The target is conjugal transfer protein TraO from Chryseobacterium.

Target sequence: MNKKLIYMIVLLLLSLTVRAQRMLPKQKGIEANFGLLFTSDSQYYFVNTGIIIHTKKGNYHSYTLEYSRDNIPYRNTEIRIESYTAEAGYSLNLIANRTRNLMINSSLSATAGYEEINKGELLLYDGARLINQSSFVYGVSGKLSMEIYLSDRIVLLTSGKLQHLWNTSLSPLRCSVGIGIRFNL

Starting binder sequence: DEELKEKAKKNYIVINMPDGVEIYYNGKLAIYYFGPDPDELYEEAEDDLPEEAKEKMREIARIAKRERQ

Backbone model:
């Protein structure tokens, strides 16, 4: 009884190692981006950093952390609205030139995070009380990116992103443009 | 209180004042002063605010007034 079981376990373990090889190689990259968000009233900016995991021919999984800030004018001061979000998504290569050093990608992502209103303070300097509260936010994003290989490992990024967020005190629909750099490992 | 907080989302920033409420939509301001009757509001809004946004702002102001009473 145990001898047949041992052989089946060994064969199973051997097949697992073969299957793990079929999943290779999974090349990774690190990227950072900076840019501007365009809502209808103010200059927002964002910074983000993340990793990508290449799958095939310019396609990749993407996982990023993003900080963004918007300042709403209020009398002699500003109401600061900050977002701390994580995104996970997949990018598809749409266009590549013959040498594949210029590529255009489109991606779809899920987003979730925290929106902090006025540093968590509800009372304004003049005694007025802000009703909006810090809250969890979530949504989806679509991005179009141009990816320029400066070398085998360094990629210049420029992108436009459209995002729909739920539970936000700001506009549910957000548009942004950015530039960045990716280092392929 | 929860109703007002929920209505103050989707690009409406709401600020309670002693005699009314200020509301910002896309950086544009509307001020609502509370009148003596329960549903009475006096509106001072920027000229270029969309009428749809002002209708939402009036709803927010009515809720804010009710919650103070």
């Amino acid at each position: 009884m145990n001898k047949k079981l041992i052989y089946m376990i060994v064969l199973l373990l051997l097949s697992l190692t073969v299957r793990a090889q079929r999943m290779l190689p999974k090349q990774k990259g690190i990227e950072a981006n900076f840019g501007l968000l365009f809502t209808s009233d103010s200059q927002y900016y964002f910074v983000n950093t993340g990793i990508i995991i290449h799958t095939k021919k310019g396609n990749y999984h993407s996982y990023t952390l993003e900080y963004s800030r918007d300042n709403i004018p209020y009398r002699n001061t500003e109401i600061r609205i900050e977002s701390y979000t994580a995104e996970a998504g997949y990018s598809l290569n749409l266009i590549a030139n013959r040498t594949r050093n210029l590529m255009i990608n489109s991606s779809l992502s899920a987003t979730a995070g925290y929106e902090e209103i006025n540093k968590g303070e509800l009372l304004l300097y003049d005694g007025a009380r802000l009703i909006n509260q810090s809250s969890f936010v979530y949504g989806v994003s679509g991005k179009l990116s141009m990816e320029i290989y400066l070398s085998d490992r360094i990629v210049l990024l420029t992108s436009g992103k459209l995002q729909h967020l739920w539970n936000t005190s700001l506009s549910p629909l957000r548009c942004s443009v950015g530039i960045g750099i990716r280092f392929n490992l | 209180d929860e109703e007002l907080k929920e209505k103050a989302k989707k690009n409406y920033i709401v600020i309670n004042m002693p005699d009314g409420v200020e509301i910002y939509y896309n950086g544009k301001l509307a001020i609502y002063y509370f009148g003596p009757d329960p549903d009475e509001l006096y509106e001072e809004a920027e000229d270029d605010l969309p009428e749809e946004a002002k209708e939402k702002m009036r709803e927010i102001a009515r809720i804010a007034k009710r919650e103070r009473q």

All structures and outcomes here are a structural model's predictions, plausible but unverified by experiment.

Q: The binder's loop residue Asn11 makes backbone hydrogen bonds with TraO's Ser169 and Leu170 and also touches Ser171. Suppose someone swaps in N11W. Would that be an upgrade for binding?

A: No, a predicted downgrade, so the starting design stays. The variant has no reliable bound pose, perhaps because tryptophan is too bulky where the backbones meet.

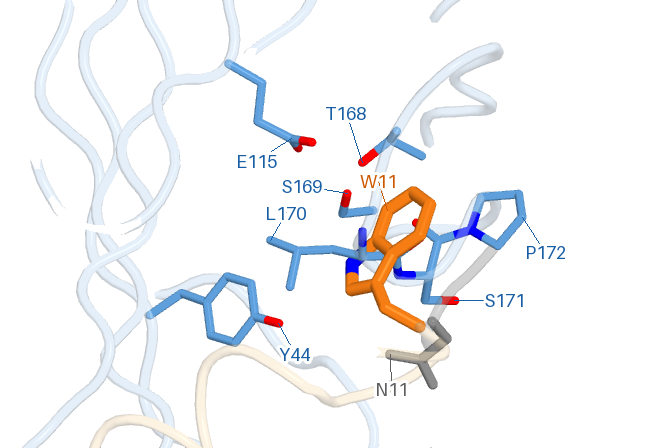
N11W laid onto the earlier pose near TraO's Ser169 to Pro172, with the old side chain gray, the new one orange and target residues blue. These views use one predicted model apiece and draw its polar contacts as dashes; only those that persist from model to model count as bonds in the text.

Q: The binder's Lys10 pairs its backbone with TraO's Thr168 and rests against Pro172. Does K10N weaken binding?

A: No, it greatly strengthens predicted binding and is carried forward. Asn10 keeps both contacts, while the binder's Ala8 settles against TraO's Ile131 and Asn132. Asparagine may suit the loop's bend better.

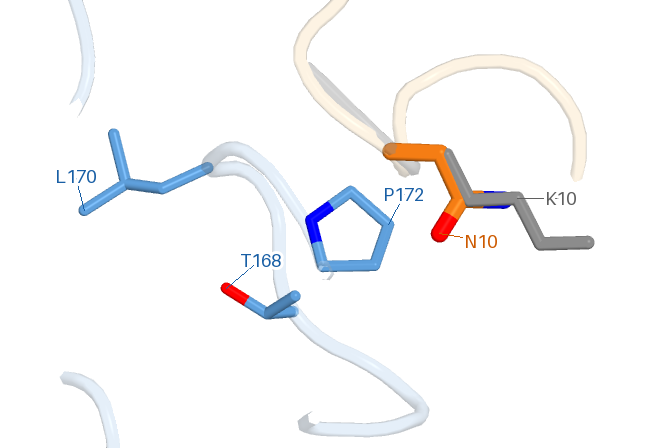
K10N beside TraO's Thr168, Leu170 and Pro172.

Q: The binder's Asn11 lies against TraO's Leu170 and Ser171, while its Met17 grazes Arg75 and Ala128. After N11G/M17V, does the binder attach better than before?

A: Yes, it is predicted to attach better, and both substitutions stay. Gly11 keeps the backbone bonds, Val17 makes only light contact, and the binder's Tyr24 gains contacts with TraO's Ile72 and Pro73. Glycine may ease a tight loop, but this round cannot credit either substitution alone.

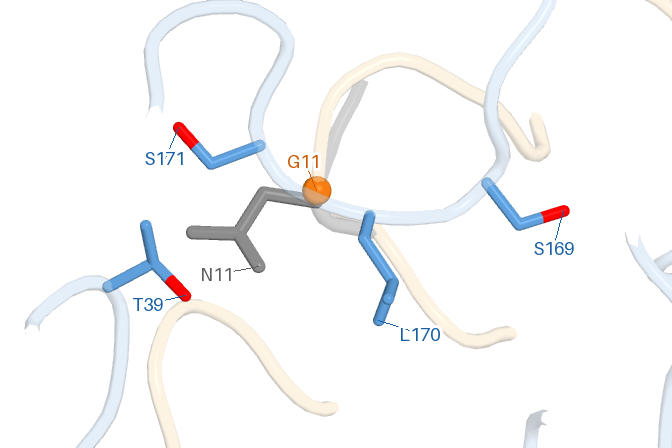
N11G beside TraO's Ser169, Leu170 and Ser171.

Q: The binder's loop residue Val17 brushes TraO's Tyr74, Arg75 and Ala128, and its second-strand Glu22 forms a salt bridge with that arginine. Would swapping in V17F/E22D be an upgrade?

A: No, a computed downgrade. Phe17 presses against those target residues, but Asp22 loses the salt bridge. Aspartate's shorter reach may cost more than the ring adds, though neither change is tested alone.

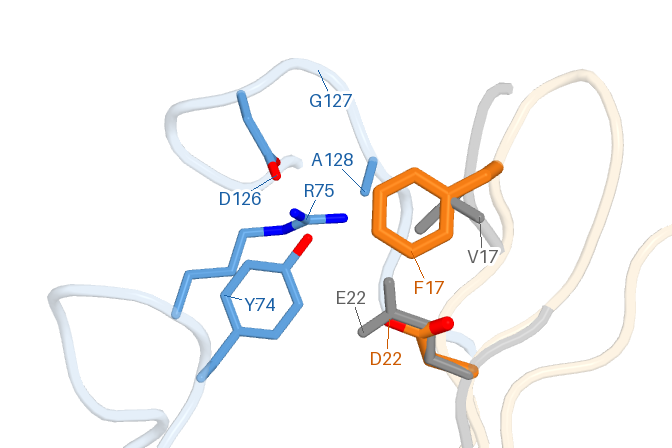
V17F/E22D near TraO's Tyr74, Arg75 and Ala128.

Q: The binder's Asn10 meets TraO's Thr168 and Pro172. Its first-strand Asn16 bonds to the backbone of TraO's Arg129 and touches Ile131. Does N10T/N16W weaken binding?

A: Yes, modelled binding weakens sharply. Trp16 adds packing against Arg129, but Thr10 loses its backbone bond, and the binder's Ala8 loses its hold on TraO's Ile131 and Asn132. Branched threonine may distort the loop, although tryptophan could share the blame.

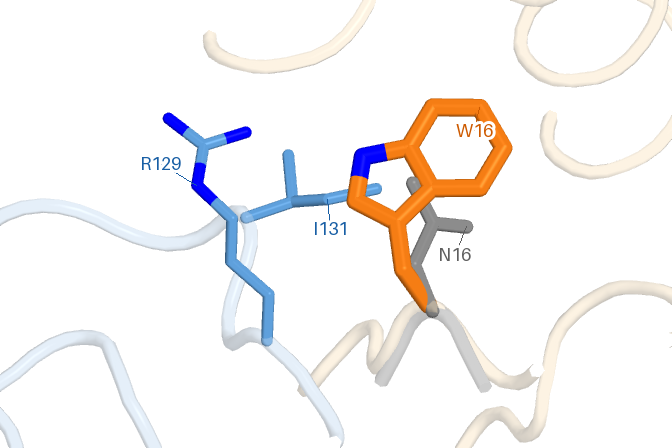
N16W beside TraO's Arg129 and Ile131.

Q: The binder's Ala8, in the loop, and Val14, on the first strand, both touch TraO's Ile131 and hydrogen-bond to Asn132. Could you say whether the binder attaches better after A8V/V14L?

A: No, it is expected to attach less well. Leu14 preserves valine's contacts, but Val8 no longer lies against Ile131. Together, the larger side chains may crowd this patch.

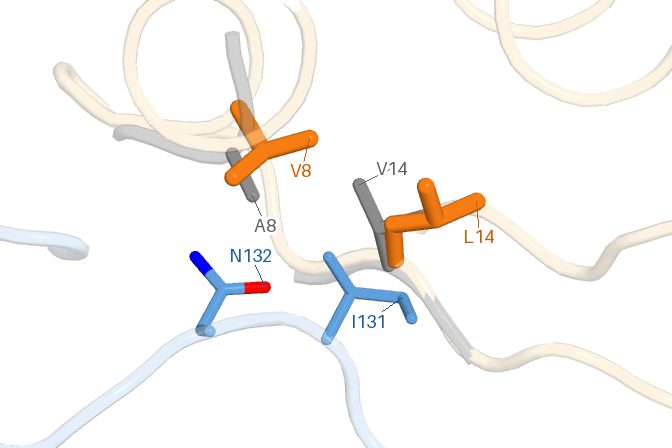
A8V/V14L beside TraO's Ile131 and Asn132.

Q: The binder's Val14 meets TraO's Ile131 through both backbone and side chain. Suppose someone swaps in V14Y. Would that be an upgrade?

A: No, a large predicted downgrade. Tyr14 retains those contacts, but the binder's Leu4 and Ala8 both lose touch with Ile131. The big ring probably displaces its neighbours from their shared hydrophobic partner.

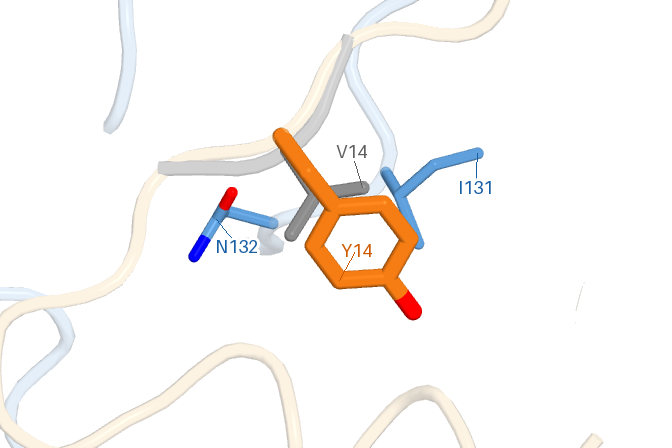
V14Y next to TraO's Ile131 and Asn132.

Q: In the binder's loop, Ala8 sits against TraO's Ile131 and Asn132, and Asn10 against TraO's Thr168 and Pro172. Does A8Y/N10T weaken binding?

A: Yes, by a wide margin in the prediction. Tyr8 touches Ile131 but loses Asn132, Thr10 again lacks its backbone bond, and the binder's Lys9 loses a hydrogen bond to TraO's Asn167. Either substitution could be unseating the loop.

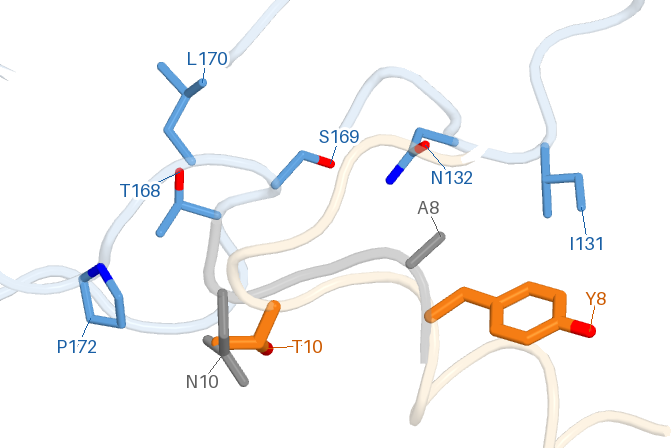
A8Y/N10T near TraO's Ile131, Asn132, Thr168 and Pro172.

Q: The binder's Gly11 holds TraO's Ser169 and Leu170 through backbone hydrogen bonds. After G11L, does the binder attach better?

A: No, it is predicted to attach far less well. As with tryptophan here, the binder cannot be placed with confidence. This suggests little room for a bulky hydrophobic side chain between the loops.

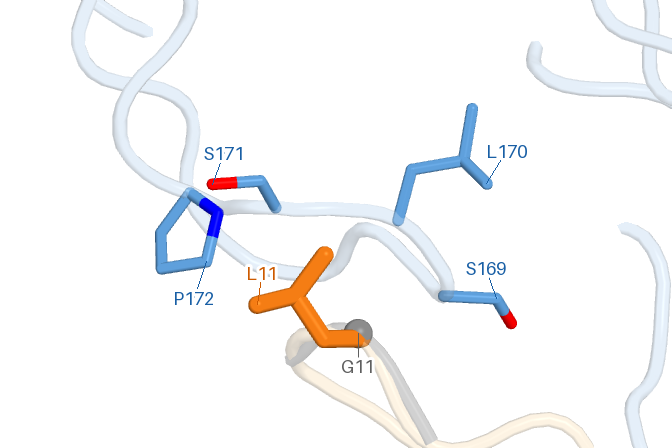
G11L beside TraO's Ser169 to Pro172.

Q: The binder's Asn10 bonds to the backbone of TraO's Thr168 and leans on Pro172. Suppose N10K restores the original lysine. Would that be an upgrade?

A: No, a modelled downgrade. Lys10 now only skims both partners, and the binder's Ala8 loses its packing against TraO's Ile131 and Asn132. This mirrors the second round, supporting the idea that asparagine helps position the surrounding loop.

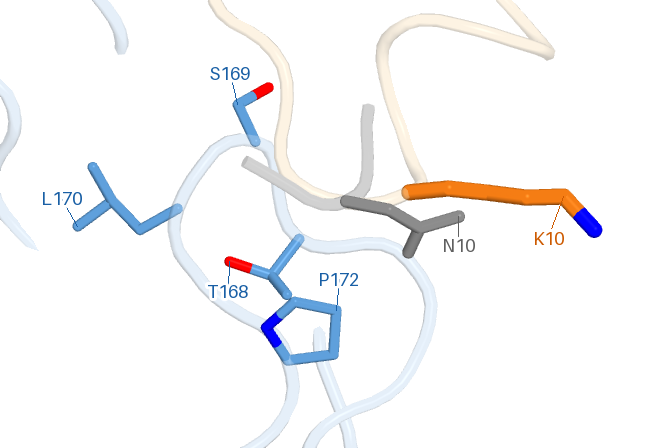
N10K near TraO's Thr168 and Pro172.

Q: The binder's small Ala8 nestles against TraO's Ile131 and Asn132. Does A8V alone weaken binding?

A: Yes, it is predicted to. Val8 keeps alanine's contacts, while the binder's Ile13 loses touch with Asn132 and other contacts form nearby. The contacts give no clear explanation, though valine's extra bulk may shift the fit.

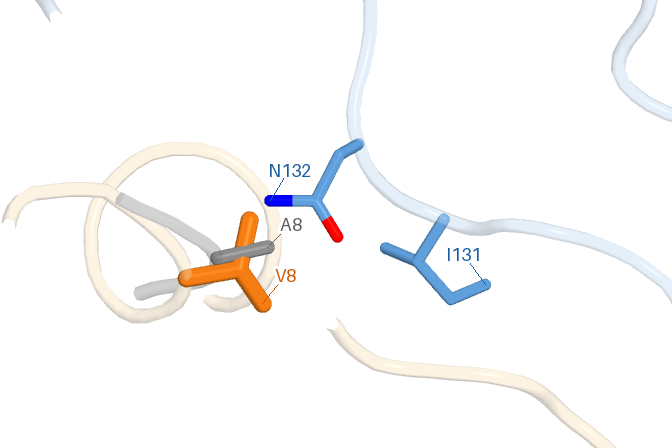
A8V beside TraO's Ile131 and Asn132.

Q: The binder's Asn10 contacts TraO's Thr168 and Pro172. Its second-strand Tyr24 lies against TraO's Ile72 and Tyr74 and hydrogen-bonds to the Pro73 backbone. Could you say whether the binder attaches better after N10F/Y24W?

A: No, computed attachment is much poorer. Phe10 keeps asparagine's contacts, whereas Trp24 merely grazes Pro73. Tryptophan may be too large for this patch, but its effect cannot be separated from phenylalanine's.

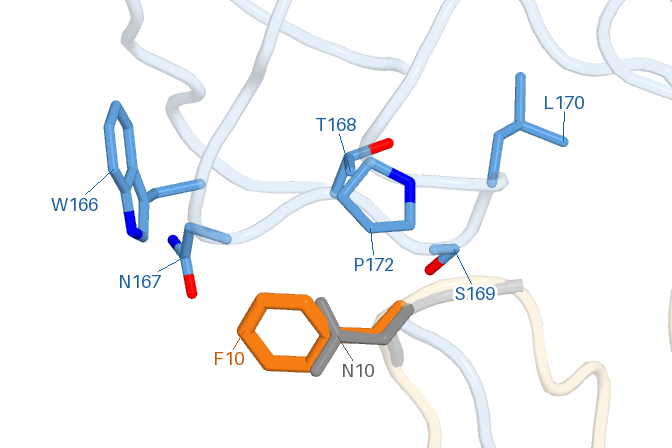
N10F near TraO's Thr168, Leu170 and Pro172.

Q: Suppose someone swaps in Y24L, replacing the binder's ring that meets TraO's Ile72, Pro73 and Tyr74. Would that be an upgrade?

A: Yes, a predicted upgrade, and it becomes the best design so far. Leu24 keeps only the Tyr74 contact, but the binder's Ile15 and Val17 now rest on TraO's Ala128, and its Glu22 gains a hydrogen bond to Tyr74. A smaller hydrophobic side chain may let its neighbours sit closer.

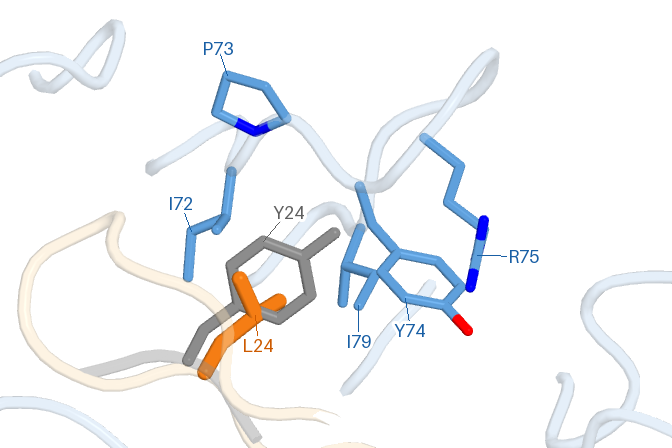
Y24L beside TraO's Ile72, Pro73 and Tyr74.

Q: With no side chain, the binder's Gly11 pairs with the backbone of TraO's Ser169 and Leu170. Does G11R weaken binding?

A: Yes, in the model it does. Arg11 keeps those bonds and adds contact with TraO's Ser171 and Pro172. The added contact apparently fails to make up for glycine's compactness and backbone freedom.

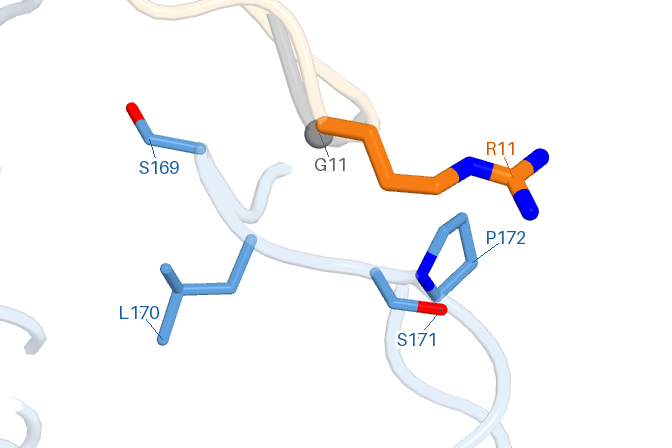
G11R beside TraO's Ser169 to Pro172.

Q: On the binder's third strand, Leu29 touches TraO's Tyr74. After L29M, does the binder attach better than before?

A: No, it is predicted to attach about as before, so leucine stays. Met29 touches the same ring, suggesting that either similarly sized hydrophobic side chain serves.

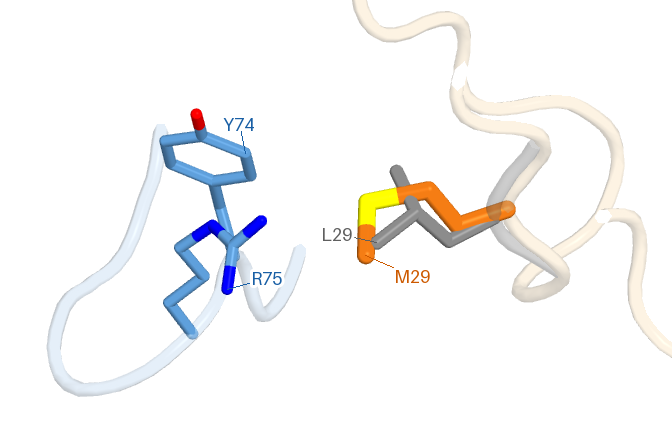
L29M near TraO's Tyr74 and Arg75.

The best design overall carries K10N/N11G/M17V/Y24L. It is predicted to bind far better than the start, with a confidently modelled interface.

Final binder sequence: DEELKEKAKNGYIVINVPDGVEILYNGKLAIYYFGPDPDELYEEAEDDLPEEAKEKMREIARIAKRERQ

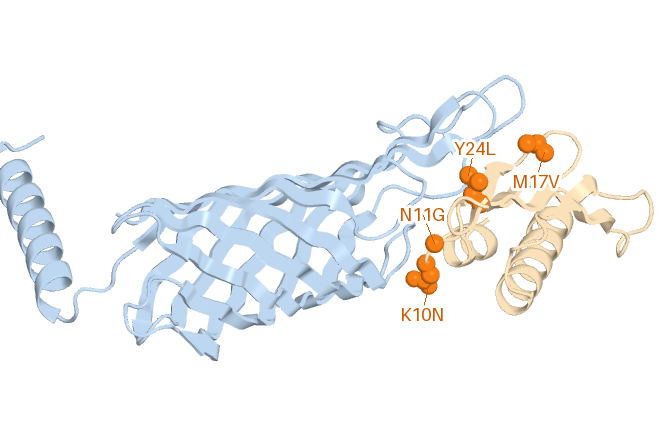
The whole final complex, with TraO pale blue, the binder pale orange and side chains that differ from the start as orange spheres.

The predictions favor a binder that lays its backbone closely along TraO's loops. Binder positions 10 and 11 pair with the target's Thr168 to Leu170 and, among the variants tried, do best with asparagine and glycine respectively. The binder's Val14 and Asn16 pair with the target's Ile131 and Arg129. Small side chains, alanine at 8 and valine at 14, appear to leave room for the binder's Leu4 to share Ile131.

Around TraO's Tyr74, the predictions favor medium-sized hydrophobic residues: the binder's Ile15, Leu24 and either leucine or methionine at 29. Nearby, its Val17 covers the target's Ala128, and its Glu22 offers an acid long enough to reach the target's Arg75.

They disfavor bulky residues at binder position 11, enlarging Ala8, a tyrosine ring at 14 and lysine at 10. Threonine or phenylalanine at 10, aspartate at 22 and tryptophan at 24 are also suspect, though tested only alongside other substitutions. Against this target, a close fit appears to matter more than the extra contacts a large side chain can make.